# Questions at the interface of an antibody and TatB

The target is preprotein translocase subunit TatB from Haematobacter.

Target sequence: MWDEDLDARDLRCPLPALRAQKRLARLSPGKVLRVLATDPMARIDIPHFCTETGHRLLESHENGVEITFLIQARG

Starting antibody Fv, with heavy (HC) and light (LC) chains each numbered sequentially: VH: QVQLQESGGGLVQPRGSLKLSCAASGFEFRSYTMNWVRQAPGKGLEWVARILRVKFGGATYYADSVRDRFTISRDDSQSMLYLQMNNLKTEDTGIYYCVRFLFDNDDDYWGQGTTLTVSS VL: DIQLTQSPSSLAVSAGEKVTMNCKSSQNLLDPVYKENFLAWYRQKPGQSPKLLIYWASNRASGVPDRFTGSGSGTDFTLTISSVQAEDLAVYYCKQYLGLVTFGGGTKLEIK

Predicted starting complex, target first:
């Protein structure tokens, strides 16, 4: 379950994390952002970004080349 | 050798201002998120502020107790971390540490601290 | 905000004795993606900066003696010192880093 989508497919790191940062900053605490990415480096960048910002990385799933993250805005 | 050296502490009256500095050496400063942690006399540790590494846009975060009064900043070309403190209160008194927290297999590094006293 | 409560607030033991201290978190600290508990322990000797002892709840930091053991998961965590030495006189803090950092209130260890 999530509240908003961010399509960051075809963006190279660190752009998926930077785009997620902008969106998460505008979400009410506790809302969940779904981020779609295709750059393999997102497996490293998105989790590090969550750790450094305090946003909660709830899930990380892969389907082929596509990676889906569920990130809960810091609350 | 990683080193963090704080400076700029002193005695300040309530509602005054002071800027702390931390000189970093022995590592690629721009690649690390940095923090300030403080400790009131005889009390525990309190995280104060964080500034992200340049890769993540240098975003800043603050403890509620200092929000809107303190500003963390960094100068990656000089490997310096700063904490501008405004509208100081007696409860801001303490030792202020510059900290690079461990993540993954890196080590945790703390400076020796600089002392701020806010007194009438 | 994630709150950490440490107990006891202080204790005194003789050298060579086993010491156990606790840290309880208001929220589950197990990260579902890293599969690690984002809980650390620090030792602060008198007049010194804090030193990291344990990260991810149970991993010893570099140079930390085997007598220090971290355990627990979720919301309840324990630091154990198997045979206390004189240099272990300190205040011990837990820290969570799942959210923006917070510290526990500390446990002061005295040596009789």
């Amino acid at each position: 379950m999530w509240d908003e989508d961010l399509d960051a497919r075809d963006l190279r790191c660190p752009l998926p994390a930077l785009r997620a940062q902008k969106r998460l900053a505008r979400l009410s605490p506790g809302k969940v952002l779904r981020v779609l990415a295709t750059d393999p480096m997102a497996r490293i960048d998105i989790p590090h970004f969550c750790t450094e910002t305090g946003h909660r990385l709830l899930e990380s799933h892969e389907n082929g080349v596509e990676i889906t993250f569920l990130i809960q805005a810091r609350g | 050798q990683v080193q963090l050296q704080e400076s700029g502490g002193g005695l300040v009256q309530p509602r005054g201002s002071l800027k702390l500095s931390c000189a970093a050496s022995g590592f690629e400063f721009r690649s690390y998120t940095m923090n300030w942690v403080r400790q009131a006399p005889g009390k525990g540790l309190e995280w104060v502020a964080r500034i992200l590494r340049v890769k993540f846009g240098g975003a800043t975060y603050y403890a509620d107790s200092v929000r809107d009064r303190f500003t963390i900043s960094r100068d990656d070309s000089q490997s310096m971390l700063y904490l501008q403190m405004n509208n100081l209160k007696t409860e801001d008194t303490g030792i202020y540490y510059c900290v690079r927290f461990l993540f993954d297999n890196d080590d945790d590094y703390w400076g020796q601290g600089t002392t701020l006293t806010v007194s009438s | 905000d994630i709150q950490l409560t440490q107990s006891p607030s202080s204790l005194a033991v003789s050298a060579g004795e086993k010491v156990t201290m606790n840290c309880k978190s208001s929220q589950n600290l197990l990260d579902p993606v890293y599969k690690e508990n984002f809980l650390a322990w620090y030792r602060q000797k008198p007049g010194q900066s804090p030193k990291l002892l344990i990260y991810w709840a149970s991993n010893r930091a570099s140079g930390v003696p085997d007598r220090f053991t971290g355990s627990g998961s979720g919301t309840d965590f324990t630091l154990t010192i198997s045979s206390v030495q004189a240099e272990d006189l300190a205040v011990y803090y837990c820290k969570q880093y799942l959210g923006l950092v917070t510290f526990g209130g500390g446990t002061k260890l005295e040596i009789k």

All structures and outcomes here are computed predictions, not measurements, and real binding may differ.

## The first loop of each chain

Q: LC P32 rests against target L58, and LC Y34 against target P47. After LC P32→L and LC Y34→Q, how well is the antibody expected to bind?

A: Probably better than before. LC Q34 keeps the contact with target P47, while LC L32 has no stable partner. These contacts do not explain the gain, and neither edit can claim it alone. Both are carried into the parent sequence, the best design so far.

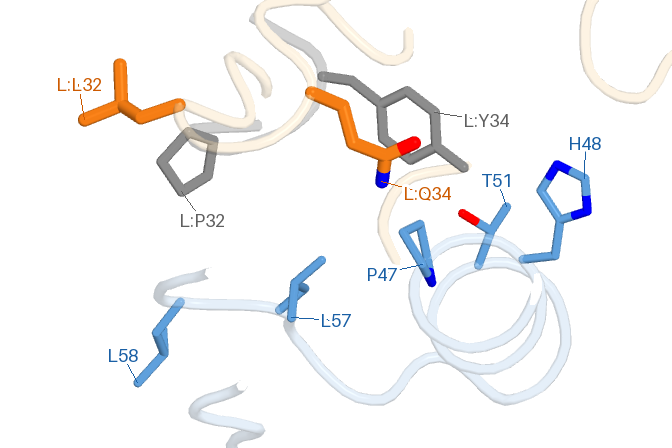
LC Y34→Q and LC P32→L near target P47 and L58, with old side chains gray, new ones orange and target residues blue. Only one of the repeated predictions is pictured each time, with dashes for its possible hydrogen bonds; the text counts only contacts that most of the models share.

Q: HC T33 hydrogen-bonds to target E52. Would HC T33→G strengthen the modelled grip?

A: No, the predicted grip is far weaker, and no reliable bound arrangement emerges. Glycine has no hydroxyl to offer the carboxylate and may also loosen the loop. Threonine stays.

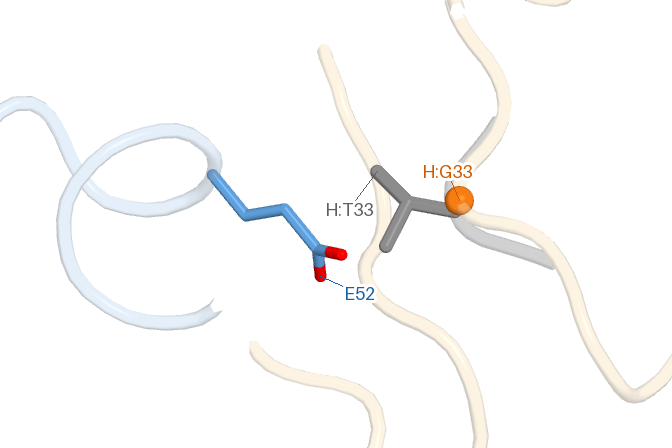
HC T33→G with target E52.

## CDR-H2 and the target's helices

Q: HC G57 grazes target L18, and LC F38 lies against target T51. How is predicted binding affected by HC G57→T with LC F38→L?

A: Very negatively. HC T57 settles against target L18, but LC L38 makes no lasting contact, and HC F56 loses target H48. The smaller leucine may leave a gap, or threonine may distort a turn that needs glycine. Neither edit is kept.

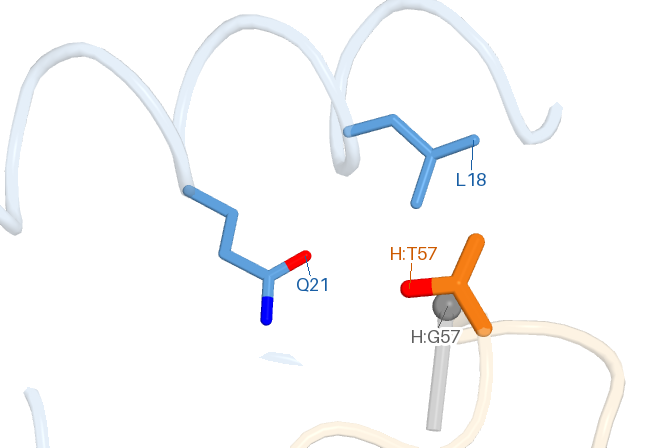
HC G57→T with target L18 and Q21.

Q: HC F56 nestles among target A17, H48, F49 and E52. Does HC F56→L give better computed affinity than the parent sequence has?

A: No, predicted affinity is much poorer. Leucine only brushes target A17, L18, Q21, F49 and E52. Its neighbours rearrange, with HC R53 replacing HC K55 in a salt bridge to target D45. The broad ring probably fills this hollow as leucine cannot, and it is retained.

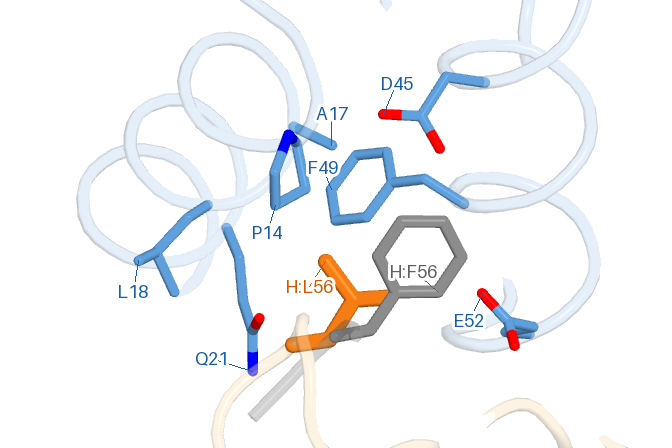
HC F56→L among target A17, L18, Q21, F49 and E52.

Q: HC R53 forms a salt bridge with target E52, and LC L100 leans on target R74. If the parent sequence acquires HC R53→L and LC L100→F, which way does modelled binding move?

A: Sharply downward, most likely. HC L53 meets target H48 and LC F100 meets target T53, but target E52 loses both the salt bridge and its contact with HC F103. Leaving that acid without its charged partner is a plausible cause, though the edits are not separated here. Both are dropped.

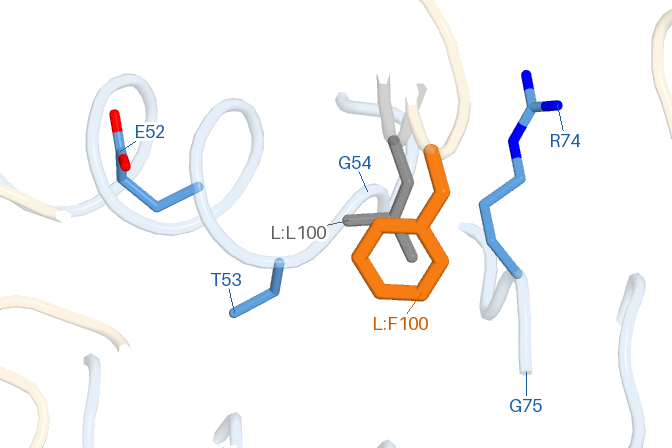
LC L100→F with target T53, G54 and R74.

## CDR-H2 alongside CDR-H3

Q: HC K55 touches target P14 and pairs with target D45; HC F103 covers target H48, T51 and E52; LC L30 skims target R56. Is the variant with HC K55→I, HC F103→H and LC L30→Q expected to enhance binding?

A: No, it reduces predicted binding. HC I55 keeps only target P14, HC H103 keeps only target H48, and LC Q30 has no steady partner. HC F56 also trades target H48 and E52 for L18 and Q21. The lost salt bridge and altered packing may both contribute. The parent sequence stands.

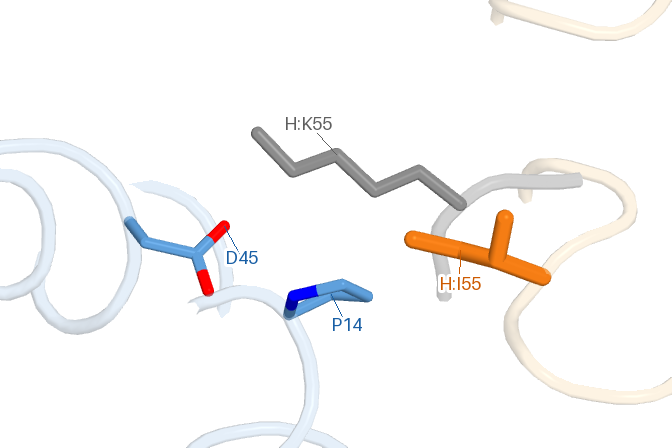
HC K55→I with target P14 and D45.

Q: HC L52, HC F56 and HC F103 all press on target E52, and both rings also meet target H48. After HC L52→F, HC F56→W and HC F103→L, how well is the antibody predicted to bind?

A: Probably far less well than before. The variant cannot be placed on the target with confidence, so its contacts are unknown. Two enlarged side chains might crowd CDR-H2, but no single edit can be blamed, and none is kept.

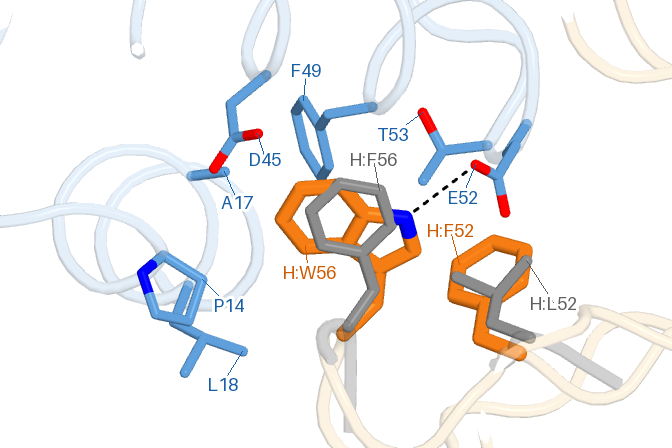
HC F56→W and HC L52→F with target A17, F49, E52 and T53.

Q: HC L52 sits against target E52, HC K55 reaches target P14 and D45, and HC A59 just grazes target Q21. Would HC L52→V, HC K55→Y and HC A59→T strengthen the modelled grip?

A: Yes, predicted binding strengthens. HC Y55 lies against target P14 and D45 and hydrogen-bonds to the latter. HC V52 retains target E52, and HC T59 lightly touches target Q21 and T53. Nearby, HC F56 gains target D45, and HC R50 hydrogen-bonds to the backbone of target T51.

Tyrosine plausibly suits this spot by offering a ring to the proline and a hydroxyl to the acid, although the gain belongs to the three edits together. All enter the parent sequence.

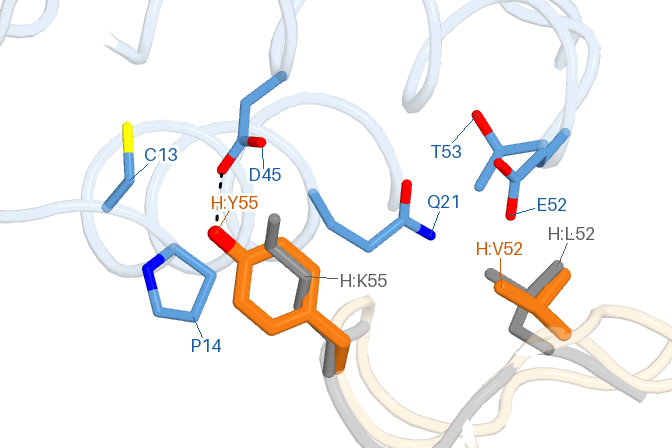
HC K55→Y and HC L52→V with target P14, D45 and E52.

Q: HC Y55 now spans target P14 and D45. How is computed binding affected by HC Y55→E?

A: Negatively, by a wide margin. Glutamate still touches target P14 but loses target D45, and added contacts at target E52 and T53 do not compensate. It probably suffers both from lacking the ring and from bringing negative charge toward another acid. Tyrosine stays.

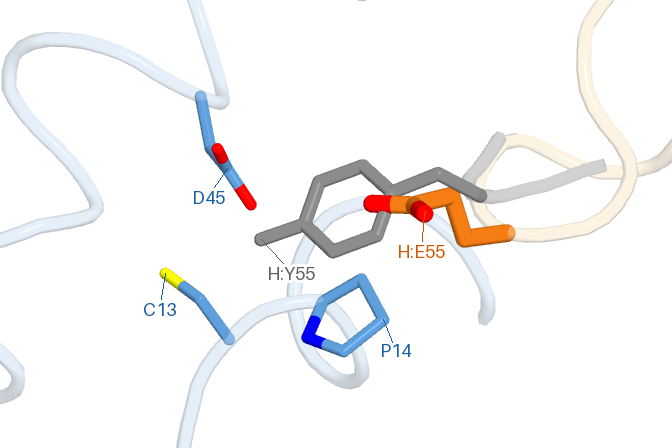
HC Y55→E with target C13, P14 and D45.

## CDR-L1 and the target's strand

Q: LC D31 makes only glancing contact with target L57. Does LC D31→Q give better predicted affinity than the parent sequence has?

A: Yes, better affinity is expected. LC Q31 hydrogen-bonds to the backbone of target L57, and LC L32 now rests on target L58. Glutamine is longer and uncharged and can donate a hydrogen bond, which likely suits an exposed stretch of backbone. The edit is carried forward.

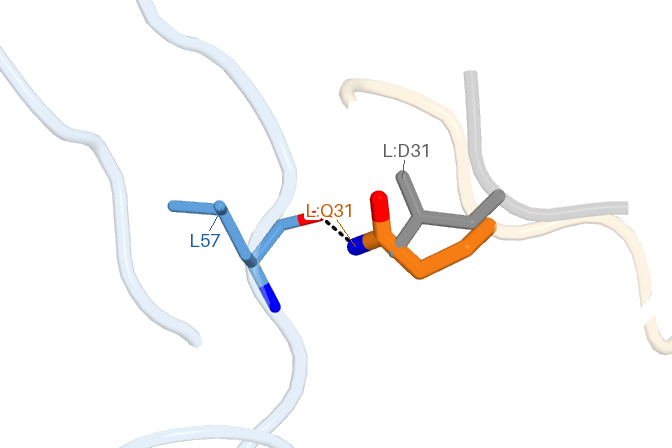
LC D31→Q with target L57.

## The target's acidic side chains

Q: HC R53 still pairs with target E52. If the parent sequence acquires only HC R53→A, which way does predicted binding move?

A: Far downward, most likely. Alanine makes no stable contact, and HC F103 again loses target E52, although HC T33 now packs there. As both leucine and alanine forfeit the salt bridge, arginine's charge and reach appear important. Arginine remains.

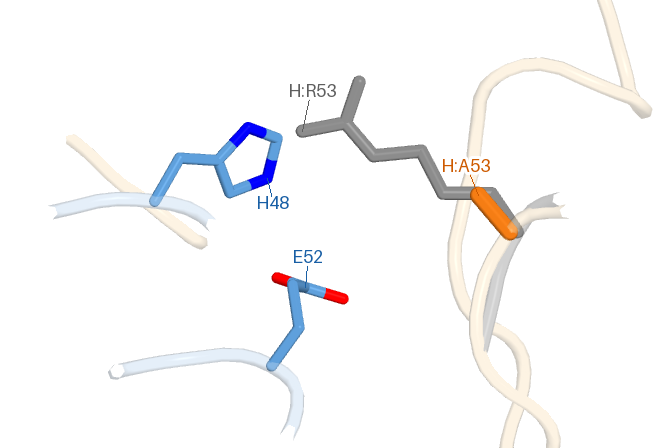
HC R53→A with target H48 and E52.

Q: HC Y55 hydrogen-bonds to target D45, and LC Q31 to the backbone of target L57. Does the variant with HC Y55→F and LC Q31→K enhance modelled binding?

A: No, it greatly reduces predicted binding, and no trustworthy complex results. Phenylalanine lacks the hydroxyl, and lysine replaces a neutral amide with a charge. Either hydrogen bond, or both, could be the costly loss. Neither edit is kept.

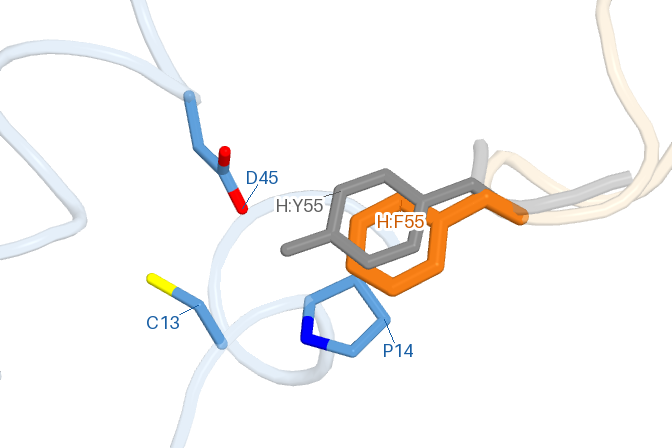
HC Y55→F, with the variant overlaid on the earlier design's pose, beside target C13, P14 and D45.

## CDR-L3

Q: LC Y97 scarcely reaches target T51. After LC Y97→L, how well is the antibody expected to bind?

A: Probably about as well as before. Leucine fits more closely against target T51, while HC R67 comes near the similarly positive target R74. Packing and repulsion may cancel, or both may matter little. The parent sequence keeps tyrosine.

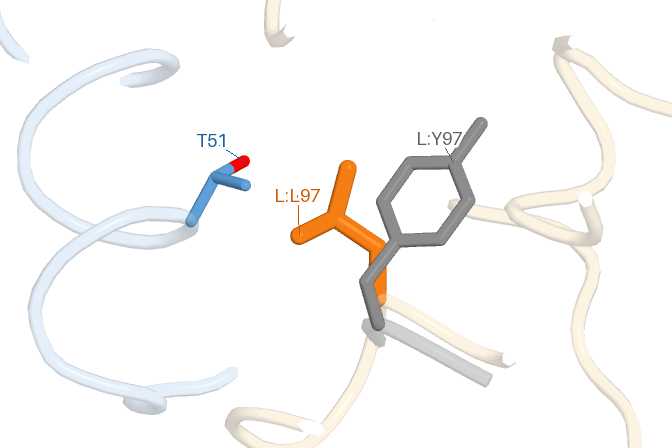
LC Y97→L with target T51.

## The nonpolar side chains of CDR-H2

Q: HC F56 now contacts target A17, D45, H48, F49 and E52. Would HC F56→V strengthen the computed grip?

A: No, the predicted grip weakens greatly. Valine holds only target A17 and F49, and HC Y55 lets go of target D45, which pairs with HC R53 instead. As with leucine, a smaller side chain seems to underfill the hollow and unsettle its neighbours. Phenylalanine stays.

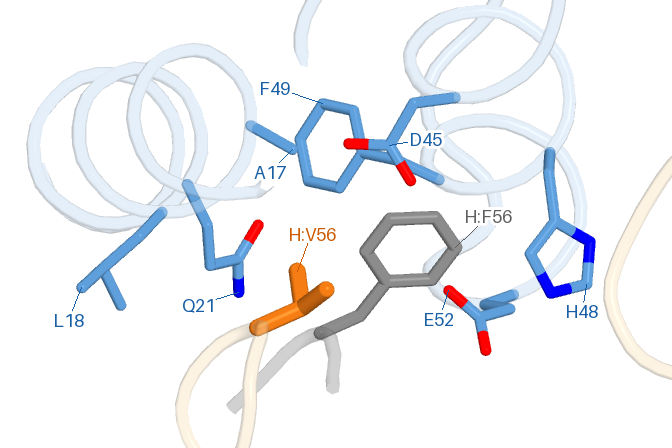
HC F56→V among target A17, D45, H48, F49 and E52.

Q: HC V52 rests against target E52. How is predicted binding affected by HC V52→L, which restores the starting residue?

A: It isn't, really. Leucine meets the same glutamate. HC T59 gains a hydrogen bond to target Q21, while HC R50 loses its bond to the backbone of target T51. This suggests that the earlier three-edit gain comes mainly from HC K55→Y, HC A59→T or both. Valine is retained.

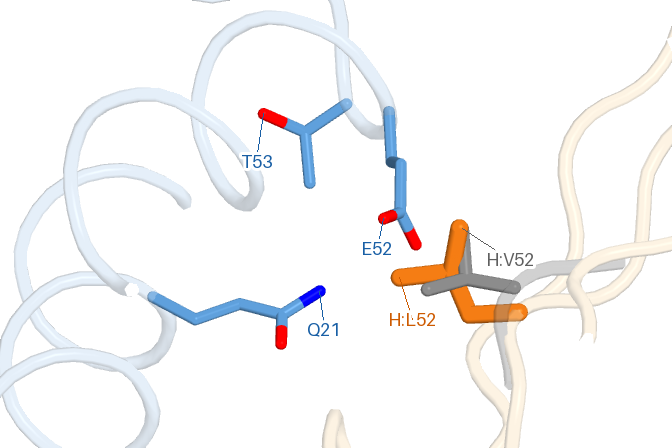
HC V52→L with target Q21, E52 and T53.

## The whole interface

The best design carries HC L52→V, K55→Y and A59→T, with LC D31→Q, P32→L and Y34→Q. It is predicted to bind far better than the starting antibody, and its interface is modelled with confidence.

Final sequence: VH: QVQLQESGGGLVQPRGSLKLSCAASGFEFRSYTMNWVRQAPGKGLEWVARIVRVYFGGTTYYADSVRDRFTISRDDSQSMLYLQMNNLKTEDTGIYYCVRFLFDNDDDYWGQGTTLTVSS VL: DIQLTQSPSSLAVSAGEKVTMNCKSSQNLLQLVQKENFLAWYRQKPGQSPKLLIYWASNRASGVPDRFTGSGSGTDFTLTISSVQAEDLAVYYCKQYLGLVTFGGGTKLEIK

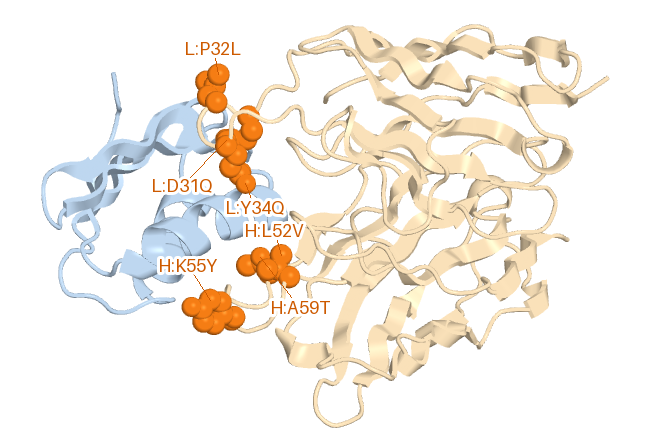
The final complex, with the target pale blue, the antibody pale orange and side chains that differ from the start as orange spheres.

The predictions favor a binder that surrounds target E52 with polar partners, notably a positive charge from HC R53 and a hydroxyl from HC T33, with either valine or leucine at HC position 52. They favor phenylalanine at HC position 56, among target A17, H48 and F49, and tyrosine at HC position 55, whose ring and hydroxyl serve target P14 and D45. Along the strand, they favor the neutral amide of LC Q31 against the backbone of target L57.

They argue against shrinking HC F56, stripping target E52 of its polar partners, or placing an acid opposite target D45. New nonpolar contacts elsewhere do not make up for such losses in these variants.